# Mutating a minibinder against a Streptomyces anti-sigma factor antagonist

The target was an anti-sigma factor antagonist from an unclassified Streptomyces.

Target sequence: MSRSTVDGVDVVSPRGEIDHDTGRLFRAALEATDGWGGGRMVVDLSEVTFMDSTGVNVLVTAHHAALAGGGRLRLAVPRGPVLRVLELVGLDGVIAICPTVEEALAD

Starting binder: NHGDEKKKEFLEALDELAENSTDMFETIIKKRYNEKDAEKALKEFEKAIDKYAKEAIKEFEKNGDKKKILRKFDIKMLEAA

Predicted structure:
């Protein structure tokens, strides 16, 4: 799990599997980036190899928190199994999914 | 005793996954339906949770792999939604 700020946008980069064992770490990482980056966040999924309903729930919660604060959350580079989960639940119609981190950072 | 502790940990994880899936349904999936269809879809989703949870417990009692079983259960719930 890594975190940085790029041009006033918080970037959270989880790695490996997001499931019931790792969900608290993922949730805490998204909550820790509150506000100083203008409420704009990118979750870089390029190194995530698996995600289940725990990960979906964390993303939904973070999305609603960002909207409530006047910011936004975008997803970048979901790979095969992760992209499939996002599409199954329809989160691709709720949260912007970008093919690159650079696009996710853009205004 | 030690077997009971492993089963308790499995059941707690299973319950947590079921709760996460229900929360996901309430916050994302239910909003994609009109009110009447959402109620029906939730009922069917709850039936699927019950079915797949029972299957997961049986699989665990046969010395199944906890991680594989929990992952299979969650994917089945996501597909049911």
């Amino acid at each position: 799990m890594s975190r940085s700020t790029v041009d006033g946008v918080d970037v959270v980069s989880p790695r490996g599997e997001i499931d019931h064992d790792t969900g608290r770490l993922f949730r805490a990482a998204l909550e820790a980036t509150d506000g100083w980056g203008g409420g704009r966040m990118v979750v870089d999924l390029s190194e995530v190899t698996f995600m289940d309903s725990t990960g979906v729930n964390v993303l939904v919660t973070a999305h609603h928190a960002a909207l409530a604060g006047g910011g936004r959350l975008r997803l970048a580079v979901p790979r095969g199994p992760v992209l499939r989960v996002l599409e199954l639940v329809g989160l691709d119609g709720v949260i912007a999914i970008c093919p690159t981190v650079e696009e996710a950072l853009a205004d | 005793n030690h077997g009971d502790e492993k089963k308790k940990e499995f059941l707690e994880a299973l319950d947590e996954l079921a709760e996460n899936s229900t929360d996901m349904f309430e916050t994302i999936i239910k909003k994609r339906y009109n009110e009447k269809d959402a109620e029906k879809a939730l009922k069917e989703f709850e039936k699927a949770i019950d079915k797949y949870a029972k299957e997961a417990i049986k699989e665990f009692e046969k010395n199944g792999d906890k991680k594989k079983i929990l992952r299979k259960f969650d994917i089945k719930m996501l597909e049911a939604a």

All structures and binding effects here were computed, and would need experiments to confirm them.

## 1. M24H, I28L, K31S

In the computational screen, these binder mutations were predicted to weaken binding. In helix 1, M24 had rested against target V56 and V89, and I28 against target V60, while K31 had no steady partner. The mutant could not be placed reliably, perhaps because polar histidine suited those valines poorly.

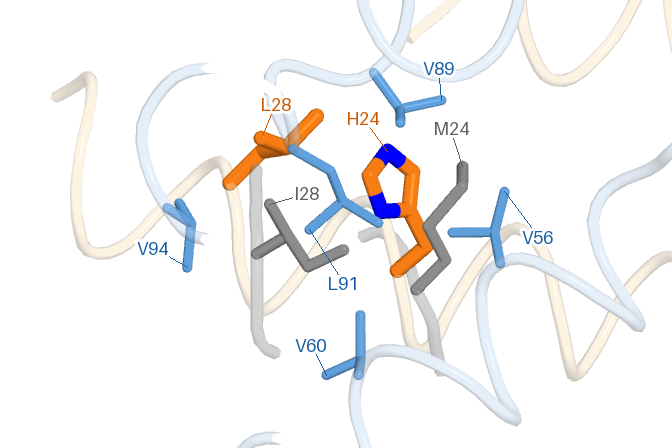
M24H and I28L near target V56, V60 and V89, with old side chains gray, new ones orange and target residues blue. In every panel, a dashed line is a polar contact in that particular model; the text follows the consensus of the predictions, so the two can differ.

## 2. A13M, M24F, I28L

When modeled, this combination appeared to impair binding. A13 had only grazed target H20, whereas M24 and I28 had covered the valines. No dependable binding mode emerged, so crowding by phenylalanine was only a guess; I28L, shared with design 1, was another suspect.

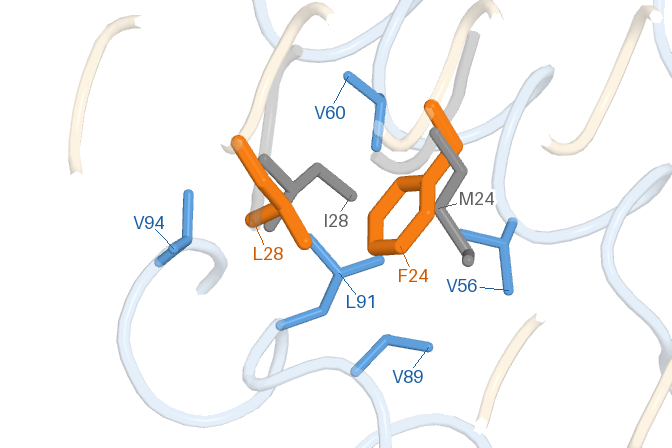
M24F and I28L near target V56, V60 and V89.

## 3. T27Y, L70M, R71V

Computed against the parent sequence, this design came out negative for binding. T27 had brushed target V60 and H64, and in helix 3, L70 had touched target H20. R71 had lain against target F50 and formed salt bridges with target E17 and D19. The new placement was uncertain, but valine could not have kept those charge pairs.

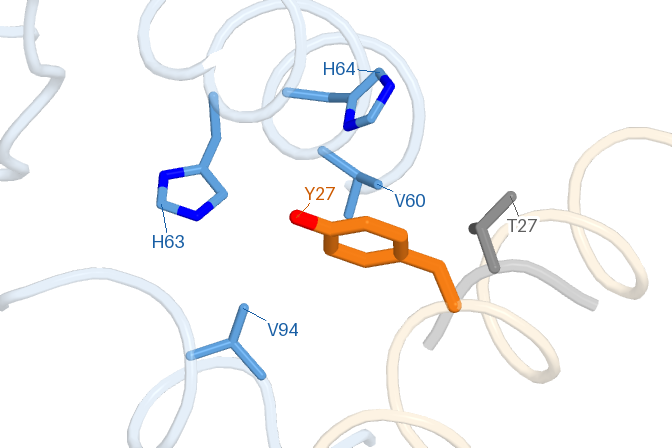
T27Y near target V60 and H64.

## 4. D23N, M24I, E46K

Introducing these mutations gave much tighter predicted binding. Where D23 had hardly reached target N57, N23 hydrogen-bonded to it. I24 kept methionine's contacts with target V56 and V89 and added target S53. Position 46, in helix 2, had no steady contact either way, so the neutral amide and compact hydrophobe were the likelier contributors. This became the parent sequence.

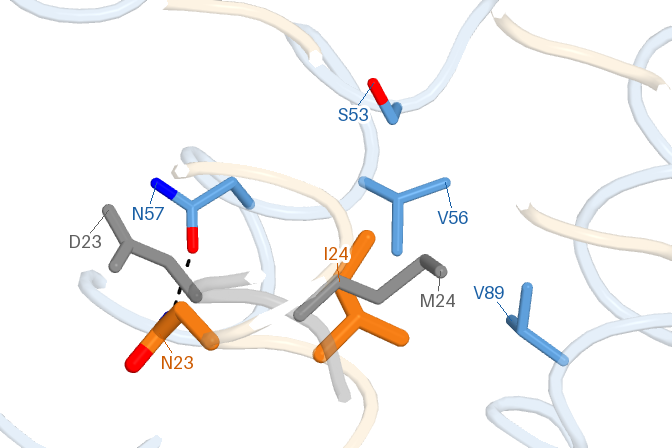
M24I and D23N with target S53, V56, N57 and V89.

## 5. N20H, R71Q, D74N

Once these were in the sequence, predicted affinity was lower. Binder H20 still hydrogen-bonded to target T54 and N57, and N74 kept the bonds to target S53 while removing a negative charge beside target D52. Q71, however, reduced the salt bridges with target E17 and D19 to neutral hydrogen bonds, possibly outweighing that relief.

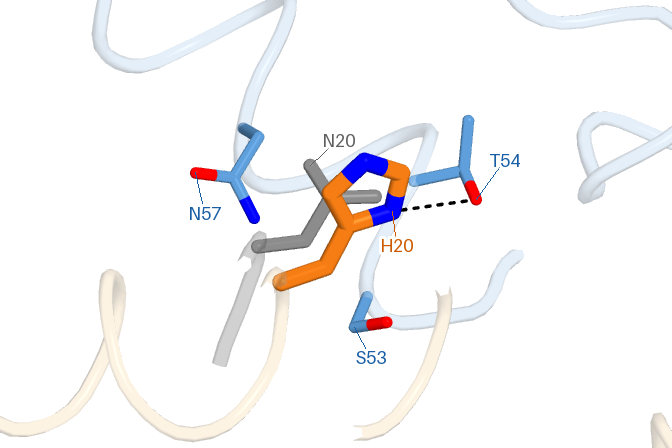
N20H with target S53, T54 and N57.

## 6. N20S, K72E, L78M

The screen predicted that this set would strengthen binding. L78 had touched target S53 and V89; the longer, flexible methionine reached target D52, V85, L88 and V89. That broader, mostly nonpolar packing may have helped. S20 stayed against target S53 and N57 without asparagine's hydrogen bonds, and position 72 remained off the interface. This design became the parent sequence.

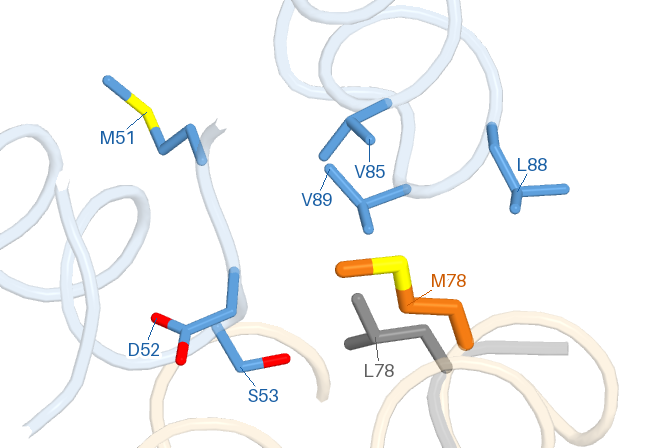
L78M with target D52, V85, L88 and V89.

## 7. I24F, L70W, D74L

Modeled together, these appeared to impair binding severely. No trustworthy complex was obtained. Leucine could not reproduce D74's side-chain hydrogen bonding to target S53, and the aromatics may have been too bulky where I24 had met target V56 and V89 and L70 had skimmed target H20.

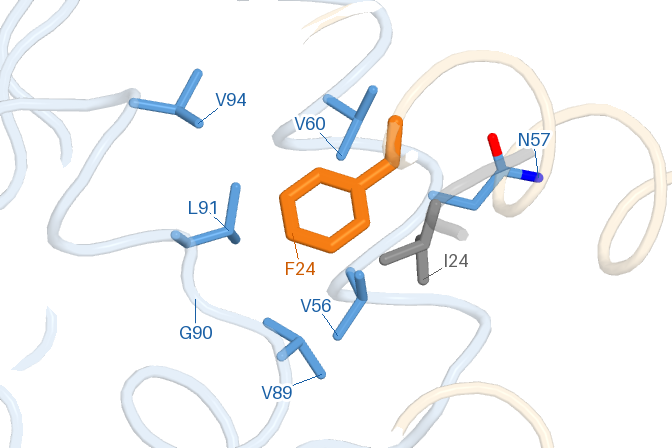
I24F near target V56, N57, V60 and V89.

## 8. I24T, K66A, K67Q

The computed outcome against the parent sequence was strongly negative for binding. Smaller, more polar T24 touched target V56 and V60 but gave up target S53, N57 and V89. Q67 lost the salt bridge to target E17, while A66 lost only glancing contacts. Poorer packing and lost charge pairing were both plausible causes.

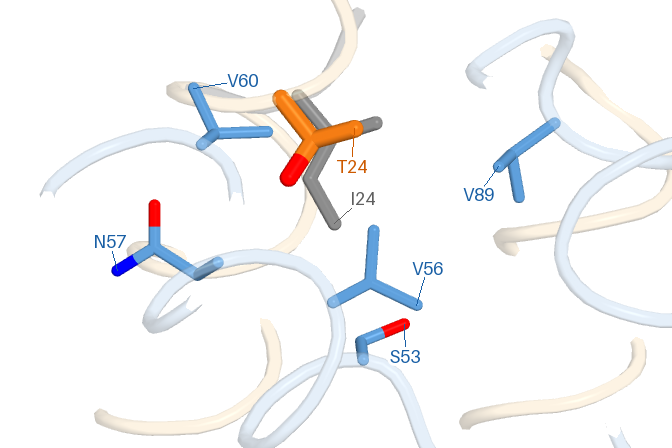
I24T with target V56, V60 and V89.

## 9. L17Q, K66W, K67Q

With these introduced, predicted binding was much looser. Q17 exchanged leucine's packing on target D52 for hydrogen bonds to target D52 and S53, and W66 merely grazed target H20. The new bonds apparently could not offset the losses, which included K67's salt bridge and M78's contact with target L88.

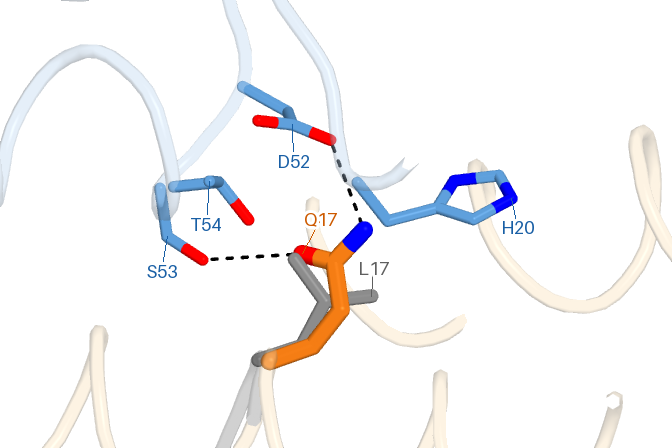
L17Q with target D52 and S53.

## 10. L17E, R32A, L70Q

With these in place, expected affinity was far lower. R32 had lightly touched target V89 and G90, and L70 target H20. L17 had sat against target D52, so glutamate there may have been repelled, though the mutant's position was too uncertain to tell.

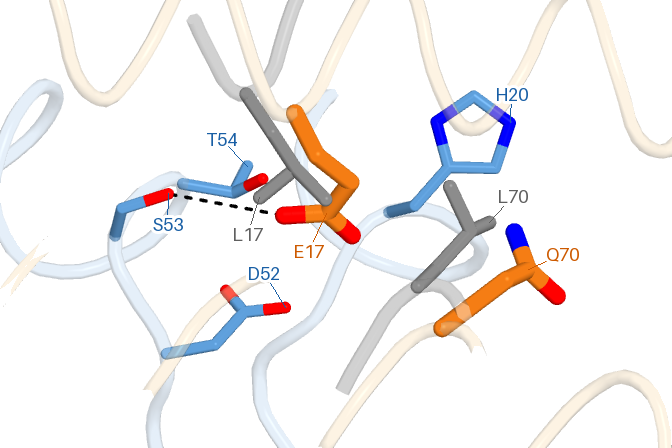
L17E and L70Q near target H20 and D52.

## 11. T27Y, K67Y, M78V

In the screen, this trio was predicted to weaken binding greatly. Y27 added packing on target V94 but lost threonine's hydrogen bond to target H64. Y67 traded the salt bridge for contacts with target H20 and D21, and shorter V78 no longer reached target D52 or V85. The added aromatic contacts seemed a poor exchange.

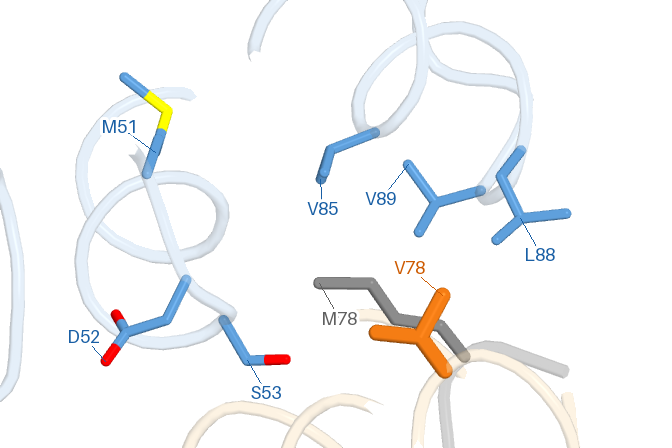
M78V with target D52, V85, L88 and V89.

## 12. L17V, S20N, K66A

In the model, these mutations appeared to impair binding sharply. V17 fell short of target D52, N20 gained a hydrogen bond to target N57, and A66 had no steady partner. K67's salt bridge and the contacts of A13 with target H20 and M78 with target L88 also disappeared, suggesting that the binder had shifted.

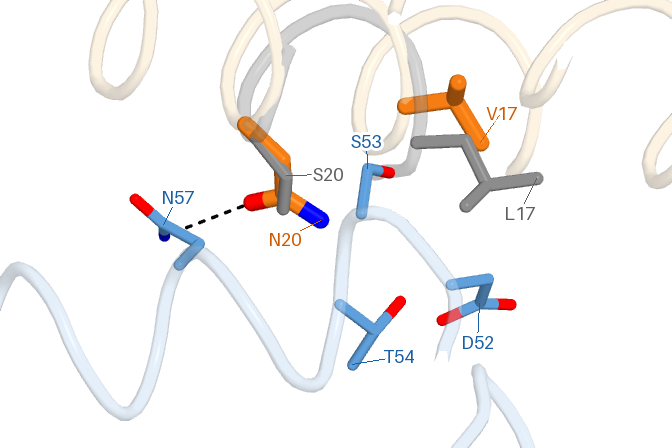
S20N and L17V with target D52, S53 and N57.

## 13. S20N, N23R, I28V

Relative to the parent sequence, the computed result was heavily negative for binding. N20 hydrogen-bonded to target T54 and N57, but R23 lost its predecessor's bond to target N57. Smaller V28 only skimmed target G90 and L91, where isoleucine had packed. As in design 12, position 17 left target D52, hinting that serine at 20 let the helix sit better.

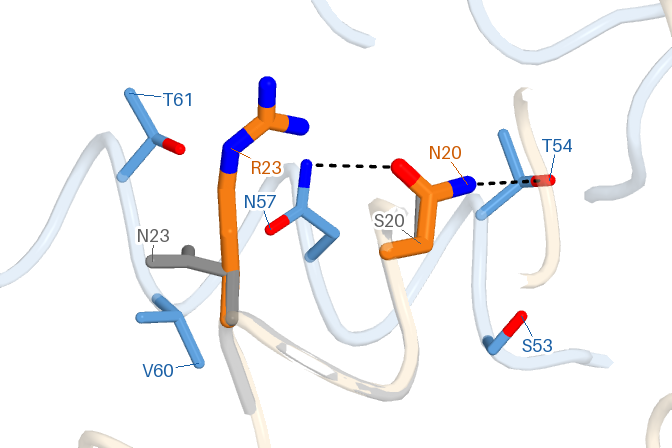
S20N and N23R with target S53, T54 and N57.

## 14. L14V, E79K, A81I

Adding these gave tighter predicted binding. None of the old side chains had steadily touched the target, and neither did V14. K79 now lay against target L88 and the terminal I81 against target V89, although M78 released target D52 and L88. Extra cover for this hydrophobic patch probably helped, and the design became the parent sequence.

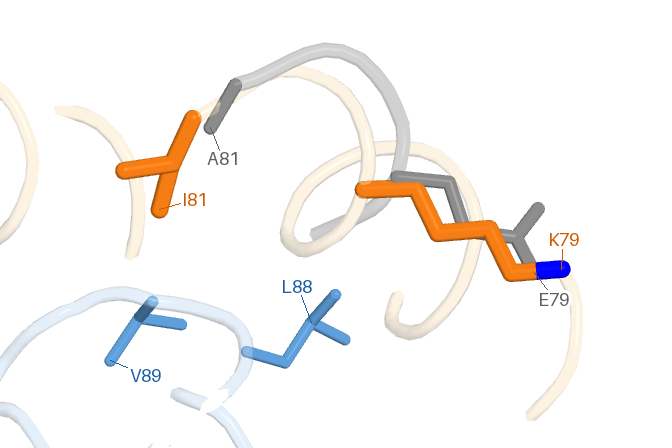
E79K and A81I with target L88 and V89.

## 15. A13R, K67Y, K79R

Once these were included, computed affinity was much lower. R13 and R79 preserved the contacts with target H20 and L88, respectively. Y67 lost the salt bridge to target E17, and R71 lost its bridge to target D19, pointing to weaker pairing with that acidic loop.

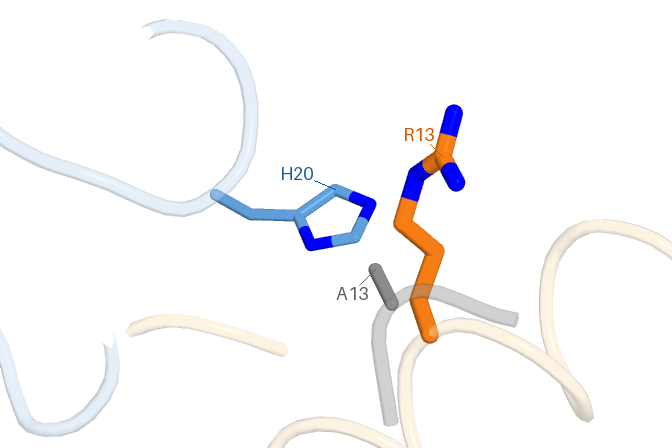
A13R beside target H20.

## 16. E16W, I24V, R71Y

The screen predicted that these would leave binding about unchanged. W16 spread over target H20, G23, R24 and T54, where glutamate had made little contact. V24 kept target V56, N57 and V89 but lost S53. Y71 still met target F50, but the salt bridges from both 67 and 71 vanished. Tryptophan's packing may have balanced these losses. The parent sequence was retained.

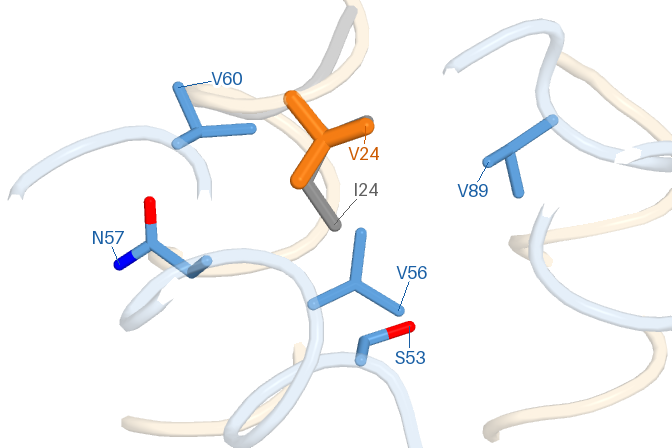
I24V with target S53, V56, N57 and V89.

## 17. L17V, I24L, L70V

As modeled, this set appeared to impair binding substantially. V17 again lost target D52, differently branched L24 missed target V89, and V70 lost a faint contact with target H20. T27 also lost its packing on target V60 and its hydrogen bond to target H64, so these conservative swaps may have unseated helix 1.

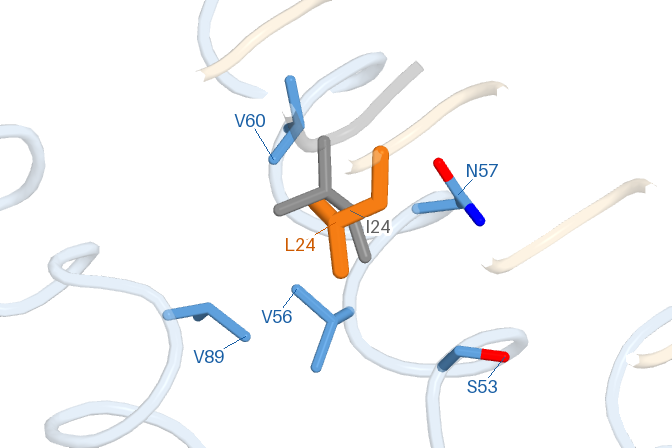
I24L with target V56, V60 and V89.

## What the predictions favor

The best was design 14, predicted to bind far better than the start. It carried L14V, N20S, D23N, M24I, E46K, K72E, L78M, E79K and A81I.

Final binder: NHGDEKKKEFLEAVDELAESSTNIFETIIKKRYNEKDAEKALKEFKKAIDKYAKEAIKEFEKNGDKKKILREFDIKMMKAI

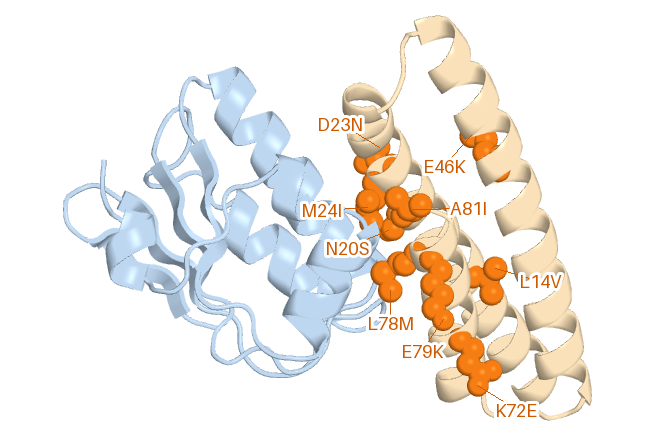
The final complex, with the target pale blue, the binder pale orange and mutated side chains as orange spheres.

Because mutations always came in groups, preferences at single positions are inferences. On binder helix 1, the predictions favor a beta-branched hydrophobe at 24 against target V56 and V89: isoleucine, or possibly valine. Around it they favor leucine at 17, a small serine at 20, isoleucine at 28, and hydrogen bonds from N23 and T27 to target N57 and H64.

On helix 3 and the tail, they favor positive K67 and R71 facing target E17 and D19, D74 bonding to target S53, and the nonpolar portions of M78, K79 and I81 covering target V85, L88 and V89.

They argue against aromatic, polar or leucine side chains at 24, shorter or polar ones at 17, and valine at 28 or 78. They also discourage giving up the salt bridges, a loss tolerated only in the design that added broad tryptophan packing at 16.